# Nanobody variants against a bacterial CoA-binding domain-containing protein

The target was a bacterial CoA-binding domain-containing protein.

Target sequence, possibly a single domain: MNSSKRVLIVGASDKPDRYAHKALVALRHHGHGVVLVHPRLKEIDGLPVHADISDVTEPVDTVTMYVSPAISSGLAEKFIALKPQRVIFNPGSENPELESQLAAAGIHPEEACTLVLLATGQF

Starting nanobody, numbered sequentially along the chain: QLQLVESGGGLVQAGGSLRLSCTASGSSDMMGWFRQGPGKEREFVAVILIGFSRTYYVDSVKGRFTISRDNAKNTLYLQMNSLKSEDTAVYYCAAAGLGTGDGFDYWGKGTRVTVSS

Computed backbone of the complex, before any changes:
Amino acid sequence: MNSSKRVLIVGASDKPDRYAHKALVALRHHGHGVVLVHPRLKEIDGLPVHADISDVTEPVDTVTMYVSPAISSGLAEKFIALKPQRVIFNPGSENPELESQLAAAGIHPEEACTLVLLATGQF
Amino acid sequence: QLQLVESGGGLVQAGGSLRLSCTASGSSDMMGWFRQGPGKEREFVAVILIGFSRTYYVDSVKGRFTISRDNAKNTLYLQMNSLKSEDTAVYYCAAAGLGTGDGFDYWGKGTRVTVSS
């Protein structure tokens, strides 16, 4: 990896068998900063968790999406306000309408797997 | 400990085909093929996410190589068609376990593919 990024994980998880948790571990191993959002959890792996994207005050380069389209369809304005460089839609999270809205706002939507991008040096 | 054993390498004429196999001693959520050509760094070739049946390829092999898995035989395949001299490399099977930070922690010893003109 050429540079460290600050990455927001939407749909963060404390369960080791979930891809969102594997992504948390992998991102930190690769030297990236993580920002966590979950509606109910307060802490994951000793890290603080924001209840909502609107509570995130840290600058965020990349969002990695681990929630369904049903959940993410209400989040466009929050992502536009956050102004990340890109949003990665992991398998099962693809949302064409949201992707179109983000692209129109200058935010790059990327249908990919964060774990694959990290493991192959493409993150 | 997950063990990976590759087979199927050999000498093939440009334009030809080979199928590589990788037998795994256990399960993984993410498996793939990497290669290292003469004087080059090891590069990603193809990855499969088994739970989602999603595949990813380096651009240079798209349309020519196909990664697949036979769940009953616990075997990963790489079908290589329209081979070119630049595909000459040692090909490695790789697998990830749950909760690993680096993605691919388990590697085979490799199988050599040589593409002659």
């Amino acid at each position: 990896m050429n540079s460290s990024k600050r990455v927001l994980i939407v749909g963060a998880s404390d369960k080791p068998d979930r891809y969102a948790h594997k992504a948390l571990v992998a991102l930190r191993h690769h030297g990236h900063g993580v920002v966590l959002v979950h509606p109910r959890l307060k802490e994951i792996d000793g890290l603080p968790v924001h209840a909502d994207i609107s509570d995130v005050t840290e600058p965020v380069d990349t969002v990695t999406m681990y929630v369904s389209p049903a959940i993410s369809s209400g989040l466009a304005e929050k992502f536009i306000a956050l102004k990340p460089q890109r949003v990665i839609f992991n398998p099962g999270s693809e949302n064409p309408e949201l992707e179109s809205q983000l692209a129109a706002a200058g935010i790059h939507p990327e249908e990919a797997c964060t774990l694959v991008l990290l493991a192959t040096g493409q993150f | 400990q997950l063990q990976l054993v590759e087979s199927g390498g050999g000498l093939v004429q440009a334009g030809g085909s080979l199928r590589l196999s990788c037998t795994a001693s256990g399960s993984s959520d993410m498996m793939g093929w990497f290669r290292q050509g003469p004087g080059k760094e090891r590069e990603f070739v193809a990855v499969i996410l088994i739970g989602f049946s999603r595949t990813y390829y380096v651009d240079s092999v798209k349309g020519r190589f196909t990664i697949s898995r036979d769940n009953a035989k616990n075997t990963l395949y790489l079908q290589m068609n329209s081979l070119k001299s630049e595909d000459t490399a040692v090909y490695y099977c790789a697998a990830a376990g749950l909760g690993t930070g680096d993605g691919f922690d388990y590697w085979g010893k490799g199988t050599r593919v040589t593409v002659s003109s």

All structures and binding effects described here were predicted by computation, and none was measured experimentally.

## The CDR2 side of the interface

The first variant carried Y56R, replacing a binder tyrosine that rested against the target's Cys113 and Val116. Predicted affinity was much lower than for the starting design, which remained the parent (the best design so far). No reliable bound arrangement emerged, so the arginine's contacts could not be assigned. A flexible, charged side chain was probably a poor substitute for an aromatic ring on this nonpolar patch.

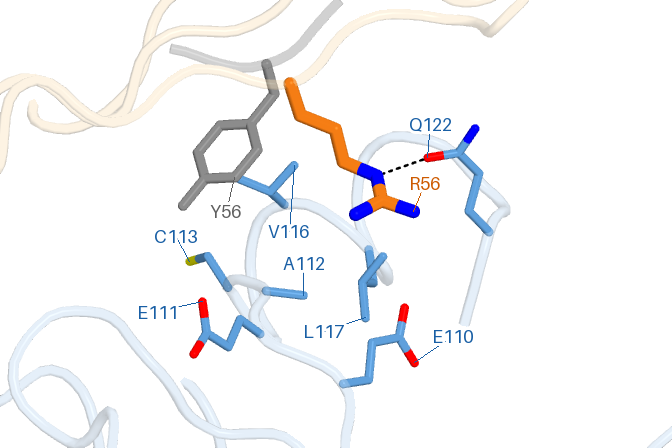
The Y56R swap is shown near target Cys113 and Val116, with the old side chain in gray, the new one in orange and target residues in blue. Dashes in these pictures mark polar contacts in a single prediction; a bond that most other predictions lack is treated as absent in the text.

Y56N exchanged the same tyrosine, with its contacts to target Cys113 and Val116, for a small, neutral amide. This too gave much lower predicted affinity, and the complex could not be placed with confidence. Since a long cation and a short polar residue fared alike, the loss of the ring's broad surface was a likelier cause than charge alone.

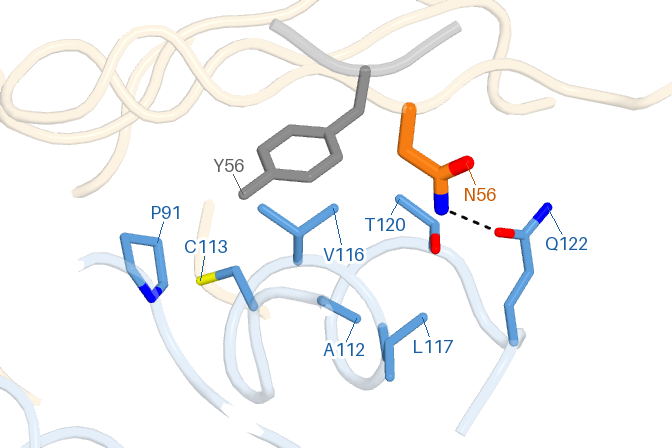
Y56N is shown with nearby target residues, including Pro91, Cys113 and Val116.

G51D added a carboxylate where the binder's Gly51 had made no consistent contact with the target. Predicted affinity was higher, and the variant became the parent. Asp51 formed a hydrogen bond to target Tyr19, while elsewhere the binder's Asp102 gained one to target His29. A carboxylate is a good acceptor for a tyrosine hydroxyl, so the swap plausibly supplied a polar anchor at a previously unused position.

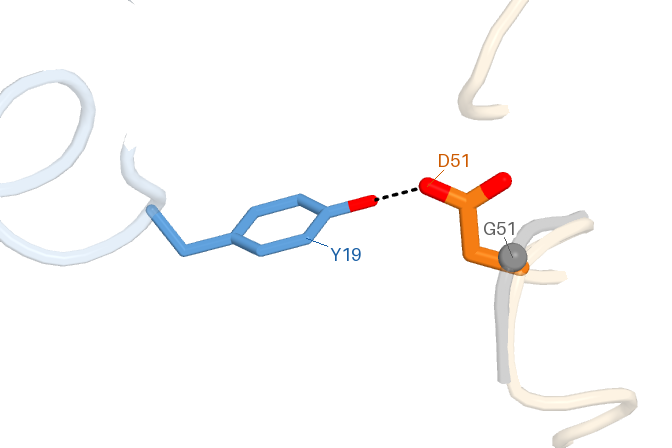
G51D is shown beside target Tyr19.

In this parent, binder Leu49 lay against target Cys113, and L49D replaced it with an acid of similar shape. The variant had much lower predicted affinity and was set aside. Its binding geometry was too uncertain to interpret. Burying a carboxylate strips away its water, a cost that this largely nonpolar part of the target probably could not repay.

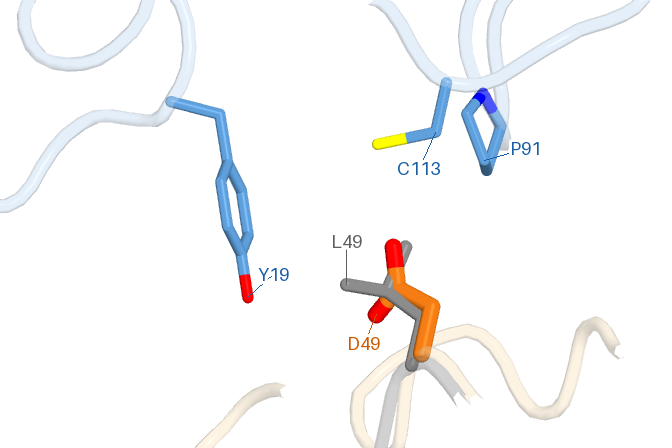
L49D is shown with target Tyr19, Pro91 and Cys113.

R54A shortened a binder arginine that leaned on target Pro91 and formed a salt bridge with target Glu94. Predicted affinity was lower, so Arg54 was kept. The alanine only grazed Pro91, and the salt bridge was gone. Arginine likely suited this target loop by offering both a long stem for packing and a positive tip, although the swap did not separate the two contributions.

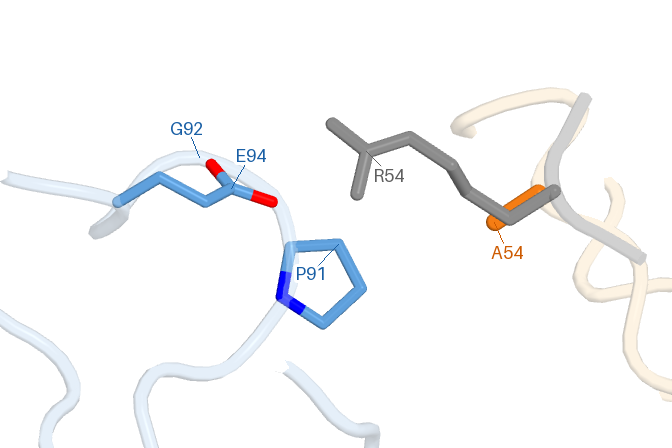
R54A is shown beside the target loop bearing Pro91, Gly92 and Glu94.

## The target's helices and their surroundings

G101M altered the binder's third variable loop, CDR3, where Gly101 had only brushed target Val25, Ala26, His29 and His30. The swap brought higher predicted affinity and was carried forward alongside G51D. Met101 settled against target Tyr19, Lys22 and Leu115, while the neighbouring binder Asp102 gained packing against target Ala26 and a backbone hydrogen bond to target His30. The flexible, nonpolar methionine appeared to bridge two helical segments of the target, and it may also have helped seat the adjoining part of the loop.

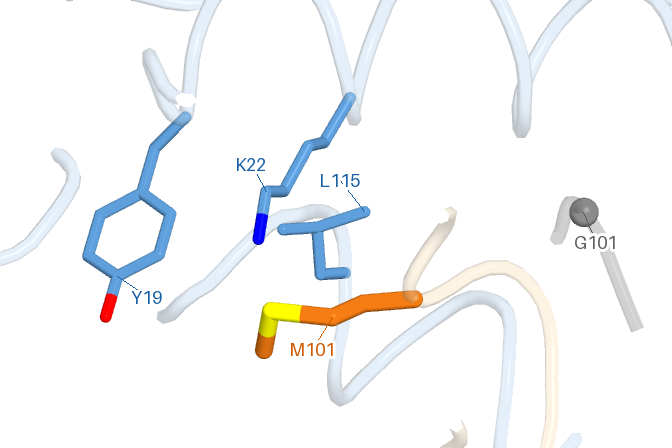
G101M is shown with target Tyr19, Lys22 and Leu115, with the earlier binder superimposed on the new pose.

F104M introduced methionine in place of binder Phe104, whose ring covered target Ala119. Predicted affinity came out lower, and the parent was retained. Met104 made only glancing contact with Ala119, although binder Asp51 gained packing against target Tyr19. An alanine leaves a shallow surface on a helix, which a broad, rigid ring may have fitted better than a slender chain.

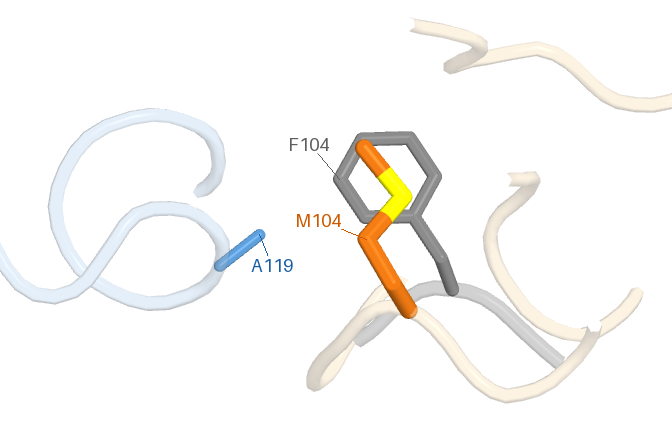
F104M is shown next to target Ala119.

L49W enlarged binder Leu49, which in the current parent contacted both Cys113 and Val116 of the target. The result was much lower predicted affinity, with no dependable model of the complex. Tryptophan preserved hydrophobic character but was probably too bulky for the space. Together with L49D, this suggested that the position needed both a nonpolar surface and moderate size.

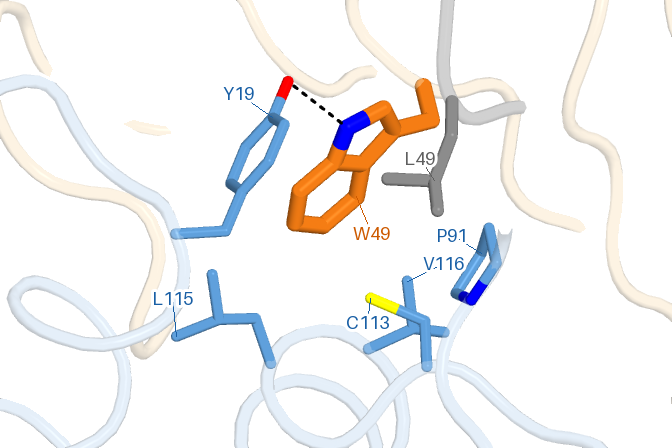
L49W is shown among target Tyr19, Pro91, Cys113, Leu115 and Val116.

G103L placed a branched side chain at binder Gly103, which had lightly touched target Ala119. Predicted affinity was much lower, and the glycine stayed. Leu103 lay against target His29, and binder Asp102 gained packing and hydrogen bonding with target His30. These added contacts did not explain the loss. One possibility was that glycine allowed a loop conformation that leucine could adopt only with strain.

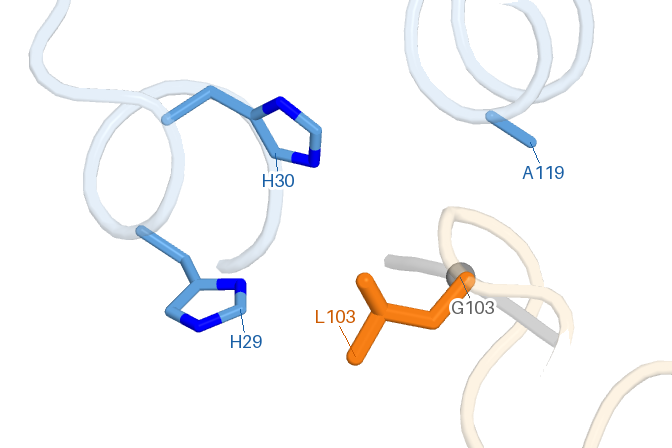
G103L is shown with target His29, His30 and Ala119.

Binder Ile50, replaced by tryptophan in I50W, had no persistent contact with the target. This variant's predicted affinity was much lower than the parent's. Trp50 did not engage the target either, leaving no direct explanation at the interface. The larger ring may have disturbed the binder's own packing and shifted the flanking Leu49 and Asp51.

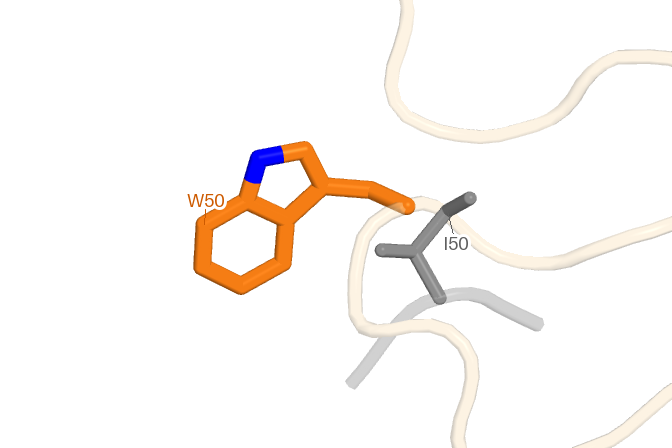
I50W is shown on the binder, with no target residue close enough to be drawn.

D102Y replaced a binder aspartate that sat against target Ala26 and His29, hydrogen-bonded to His29 and made a backbone hydrogen bond to target His30. Predicted affinity was essentially unchanged, and the parent kept Asp102. The tyrosine packed against target Val25 and His29 and preserved the backbone bond to His30, but lacked the hydrogen bond to His29. Aromatic packing may have compensated for the lost polar interaction.

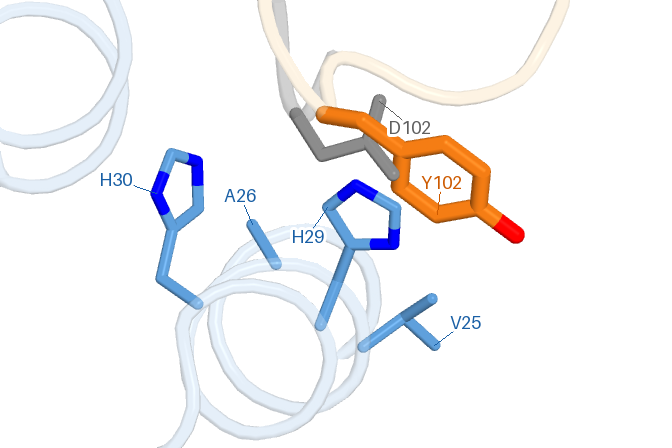
D102Y is shown along target Val25, Ala26, His29 and His30.

V47H put an imidazole ring at a binder framework position where Val47 had met target Val116. Much lower predicted affinity followed, and the variant could not be positioned reliably on the target. Histidine is both larger and more polar than valine, and either property could have spoiled a close fit between two aliphatic side chains.

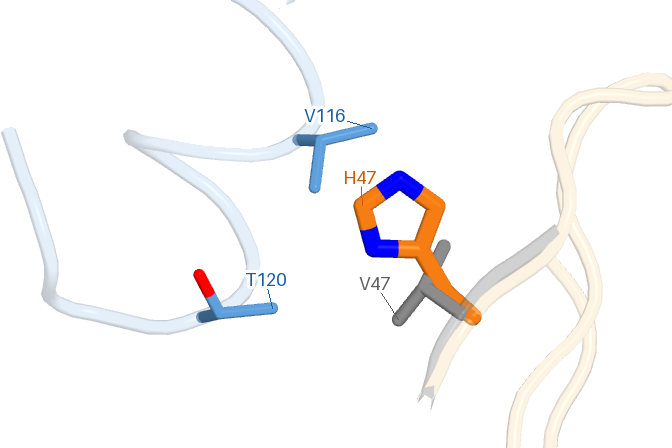
V47H is shown with target Val116 and Thr120, with the variant superimposed on the parent's pose.

## CDR3 and the interface aromatics

A96D introduced a charge at the base of CDR3, where binder Ala96 had no sustained contact with the target. Predicted affinity was lower, and the swap was dropped. Asp96 likewise made no steady contact, so the effect was presumably indirect. A carboxylate there might have unsettled the support for the loop.

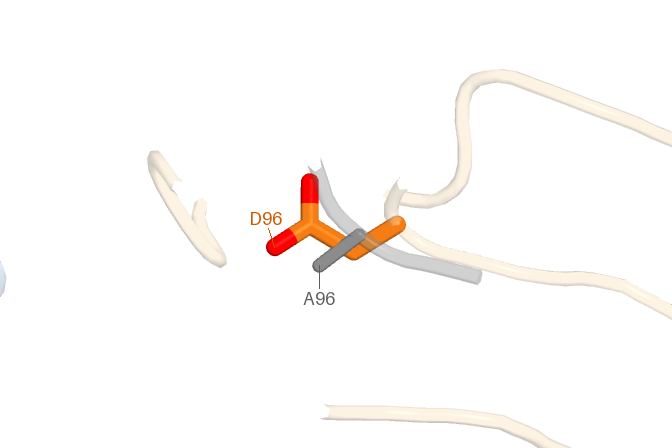
A96D is shown on the binder, with no target residue within drawing distance.

G99K gave a long, positively charged side chain to binder Gly99, which had only skimmed target Lys22. Predicted affinity was higher, and this variant became the parent, retaining G51D+G101M. Lys99 still had only marginal contact with Lys22, so the contacts did not account for the gain. Reduced loop flexibility or a longer-range electrostatic effect was possible, but neither was established.

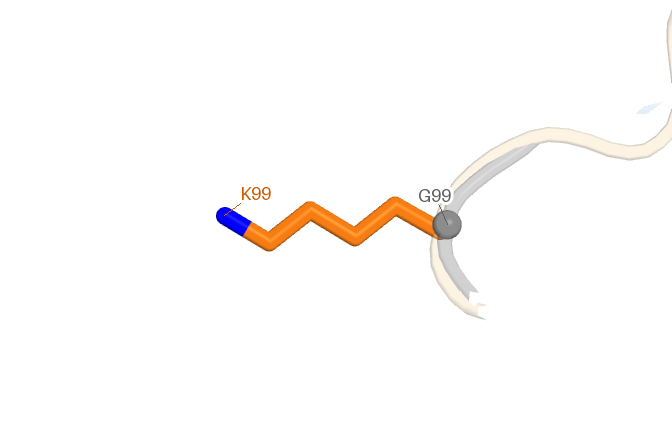
G99K is shown on the binder, with no target residue near enough to be included.

M101F substituted an aromatic ring for the binder methionine lying against target Tyr19, Lys22 and Leu115. Relative to the new parent, predicted affinity was much lower. Phe101 kept the contacts with Lys22 and Leu115 but lost the one with Tyr19. The rigid ring probably could not follow a surface to which the unbranched methionine had adapted.

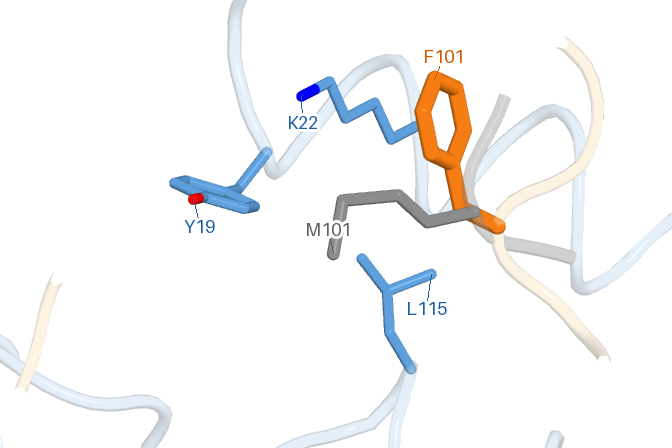
M101F is shown with target Tyr19, Lys22 and Leu115.

M101G restored the original glycine, removing the side chain that contacted target Tyr19, Lys22 and Leu115. The reversion had lower predicted affinity, so Met101 remained. Gly101 again only brushed target Val25, Ala26, His29 and His30, and binder Asp102 lost its packing against Ala26 and its backbone bond to His30. This mirrored G101M and supported a role for methionine in positioning its neighbour. Glycine cost less than phenylalanine, suggesting that ill-fitting bulk was more damaging here than an absent side chain.

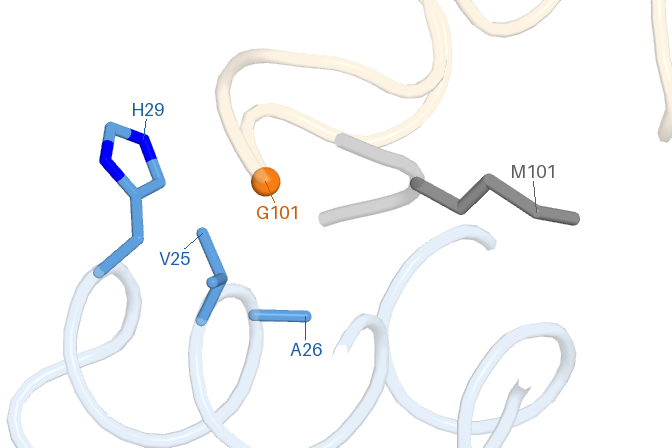
M101G is shown with target Val25, Ala26 and His29, with the earlier binder superimposed on the new pose.

F52Y added a hydroxyl to binder Phe52, whose ring contacted target Tyr19 and Pro91. Predicted affinity stayed about the same, and the phenylalanine was retained. Tyr52 engaged the same residues, which suggested that the shared ring provided the useful interaction and that the hydroxyl was simply tolerated.

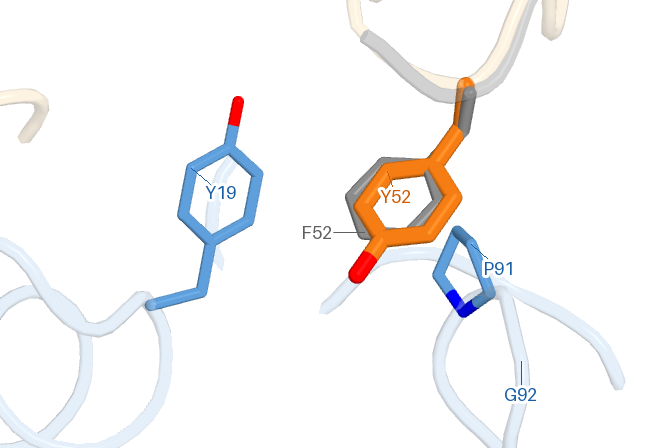
F52Y is shown with target Tyr19, Pro91 and Gly92.

F104L exchanged the binder ring over target Ala119 for a branched aliphatic side chain. Predicted affinity was much lower, leaving the parent in place. Leu104 still packed against Ala119, yet its penalty was larger than that of methionine, which had hardly reached that residue. Contact with Ala119 alone therefore did not explain the results. The phenylalanine's flat shape, or its support of the binder's own loop, may have mattered more.

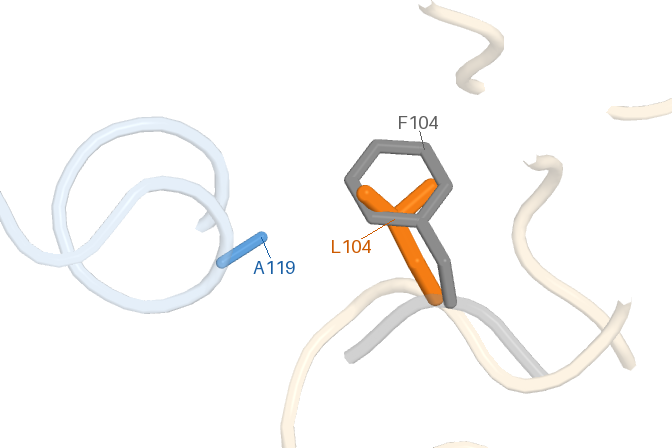
F104L is shown next to target Ala119.

## The interface as a whole

The best design carried G51D+G99K+G101M. Its predicted affinity was much higher than that of the starting nanobody, and its interface was modelled with moderate confidence.

Final sequence: QLQLVESGGGLVQAGGSLRLSCTASGSSDMMGWFRQGPGKEREFVAVILIDFSRTYYVDSVKGRFTISRDNAKNTLYLQMNSLKSEDTAVYYCAAAGLKTMDGFDYWGKGTRVTVSS

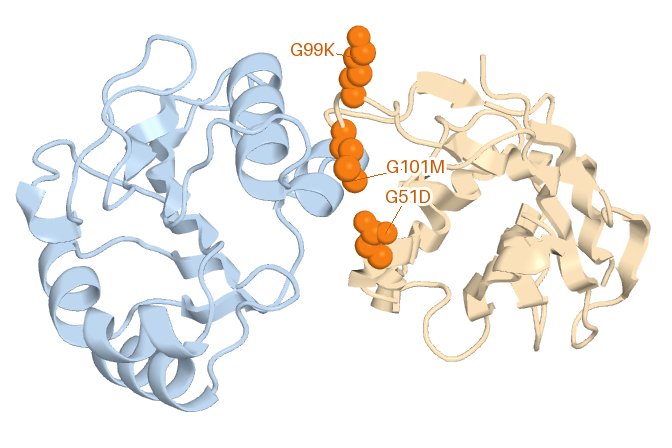
The whole final complex is shown with the target in pale blue, the binder in pale orange and the side chains changed by G51D+G99K+G101M as orange spheres.

The predictions favored a nonpolar core around target Val116 and Cys113, formed by binder Met30, Val47, Leu49 and Tyr56. Moderately sized aliphatic residues suited binder positions 47 and 49, while aromatic rings did best at 56 and at 104, over target Ala119. Binder Phe44 extended this surface to target Thr120 and Gln122, although neither it nor Met30 was varied.

Around that core, the predictions favored a hydrogen-bond acceptor at binder position 51 for target Tyr19, an aromatic ring at 52 for target Tyr19 and Pro91, and arginine at 54 for target Glu94. In CDR3, they preferred a flexible methionine at 101, reaching target Tyr19, Lys22 and Leu115, and lysine over glycine at 99, for reasons that remained unclear. Position 102 accepted aspartate or tyrosine, both of which kept the backbone bond to target His30.

The changes to avoid, judged by predicted affinity, were charged or strongly polar replacements at binder positions 47, 49 and 56, oversized or rigid rings at 49 and 101, truncation of Arg54 or Met101, and loss of the Phe104 ring. The predictions also favored keeping binder Ile50, Ala96 and Gly103, where added bulk or charge was costly even though the original residues had little or no contact with the target.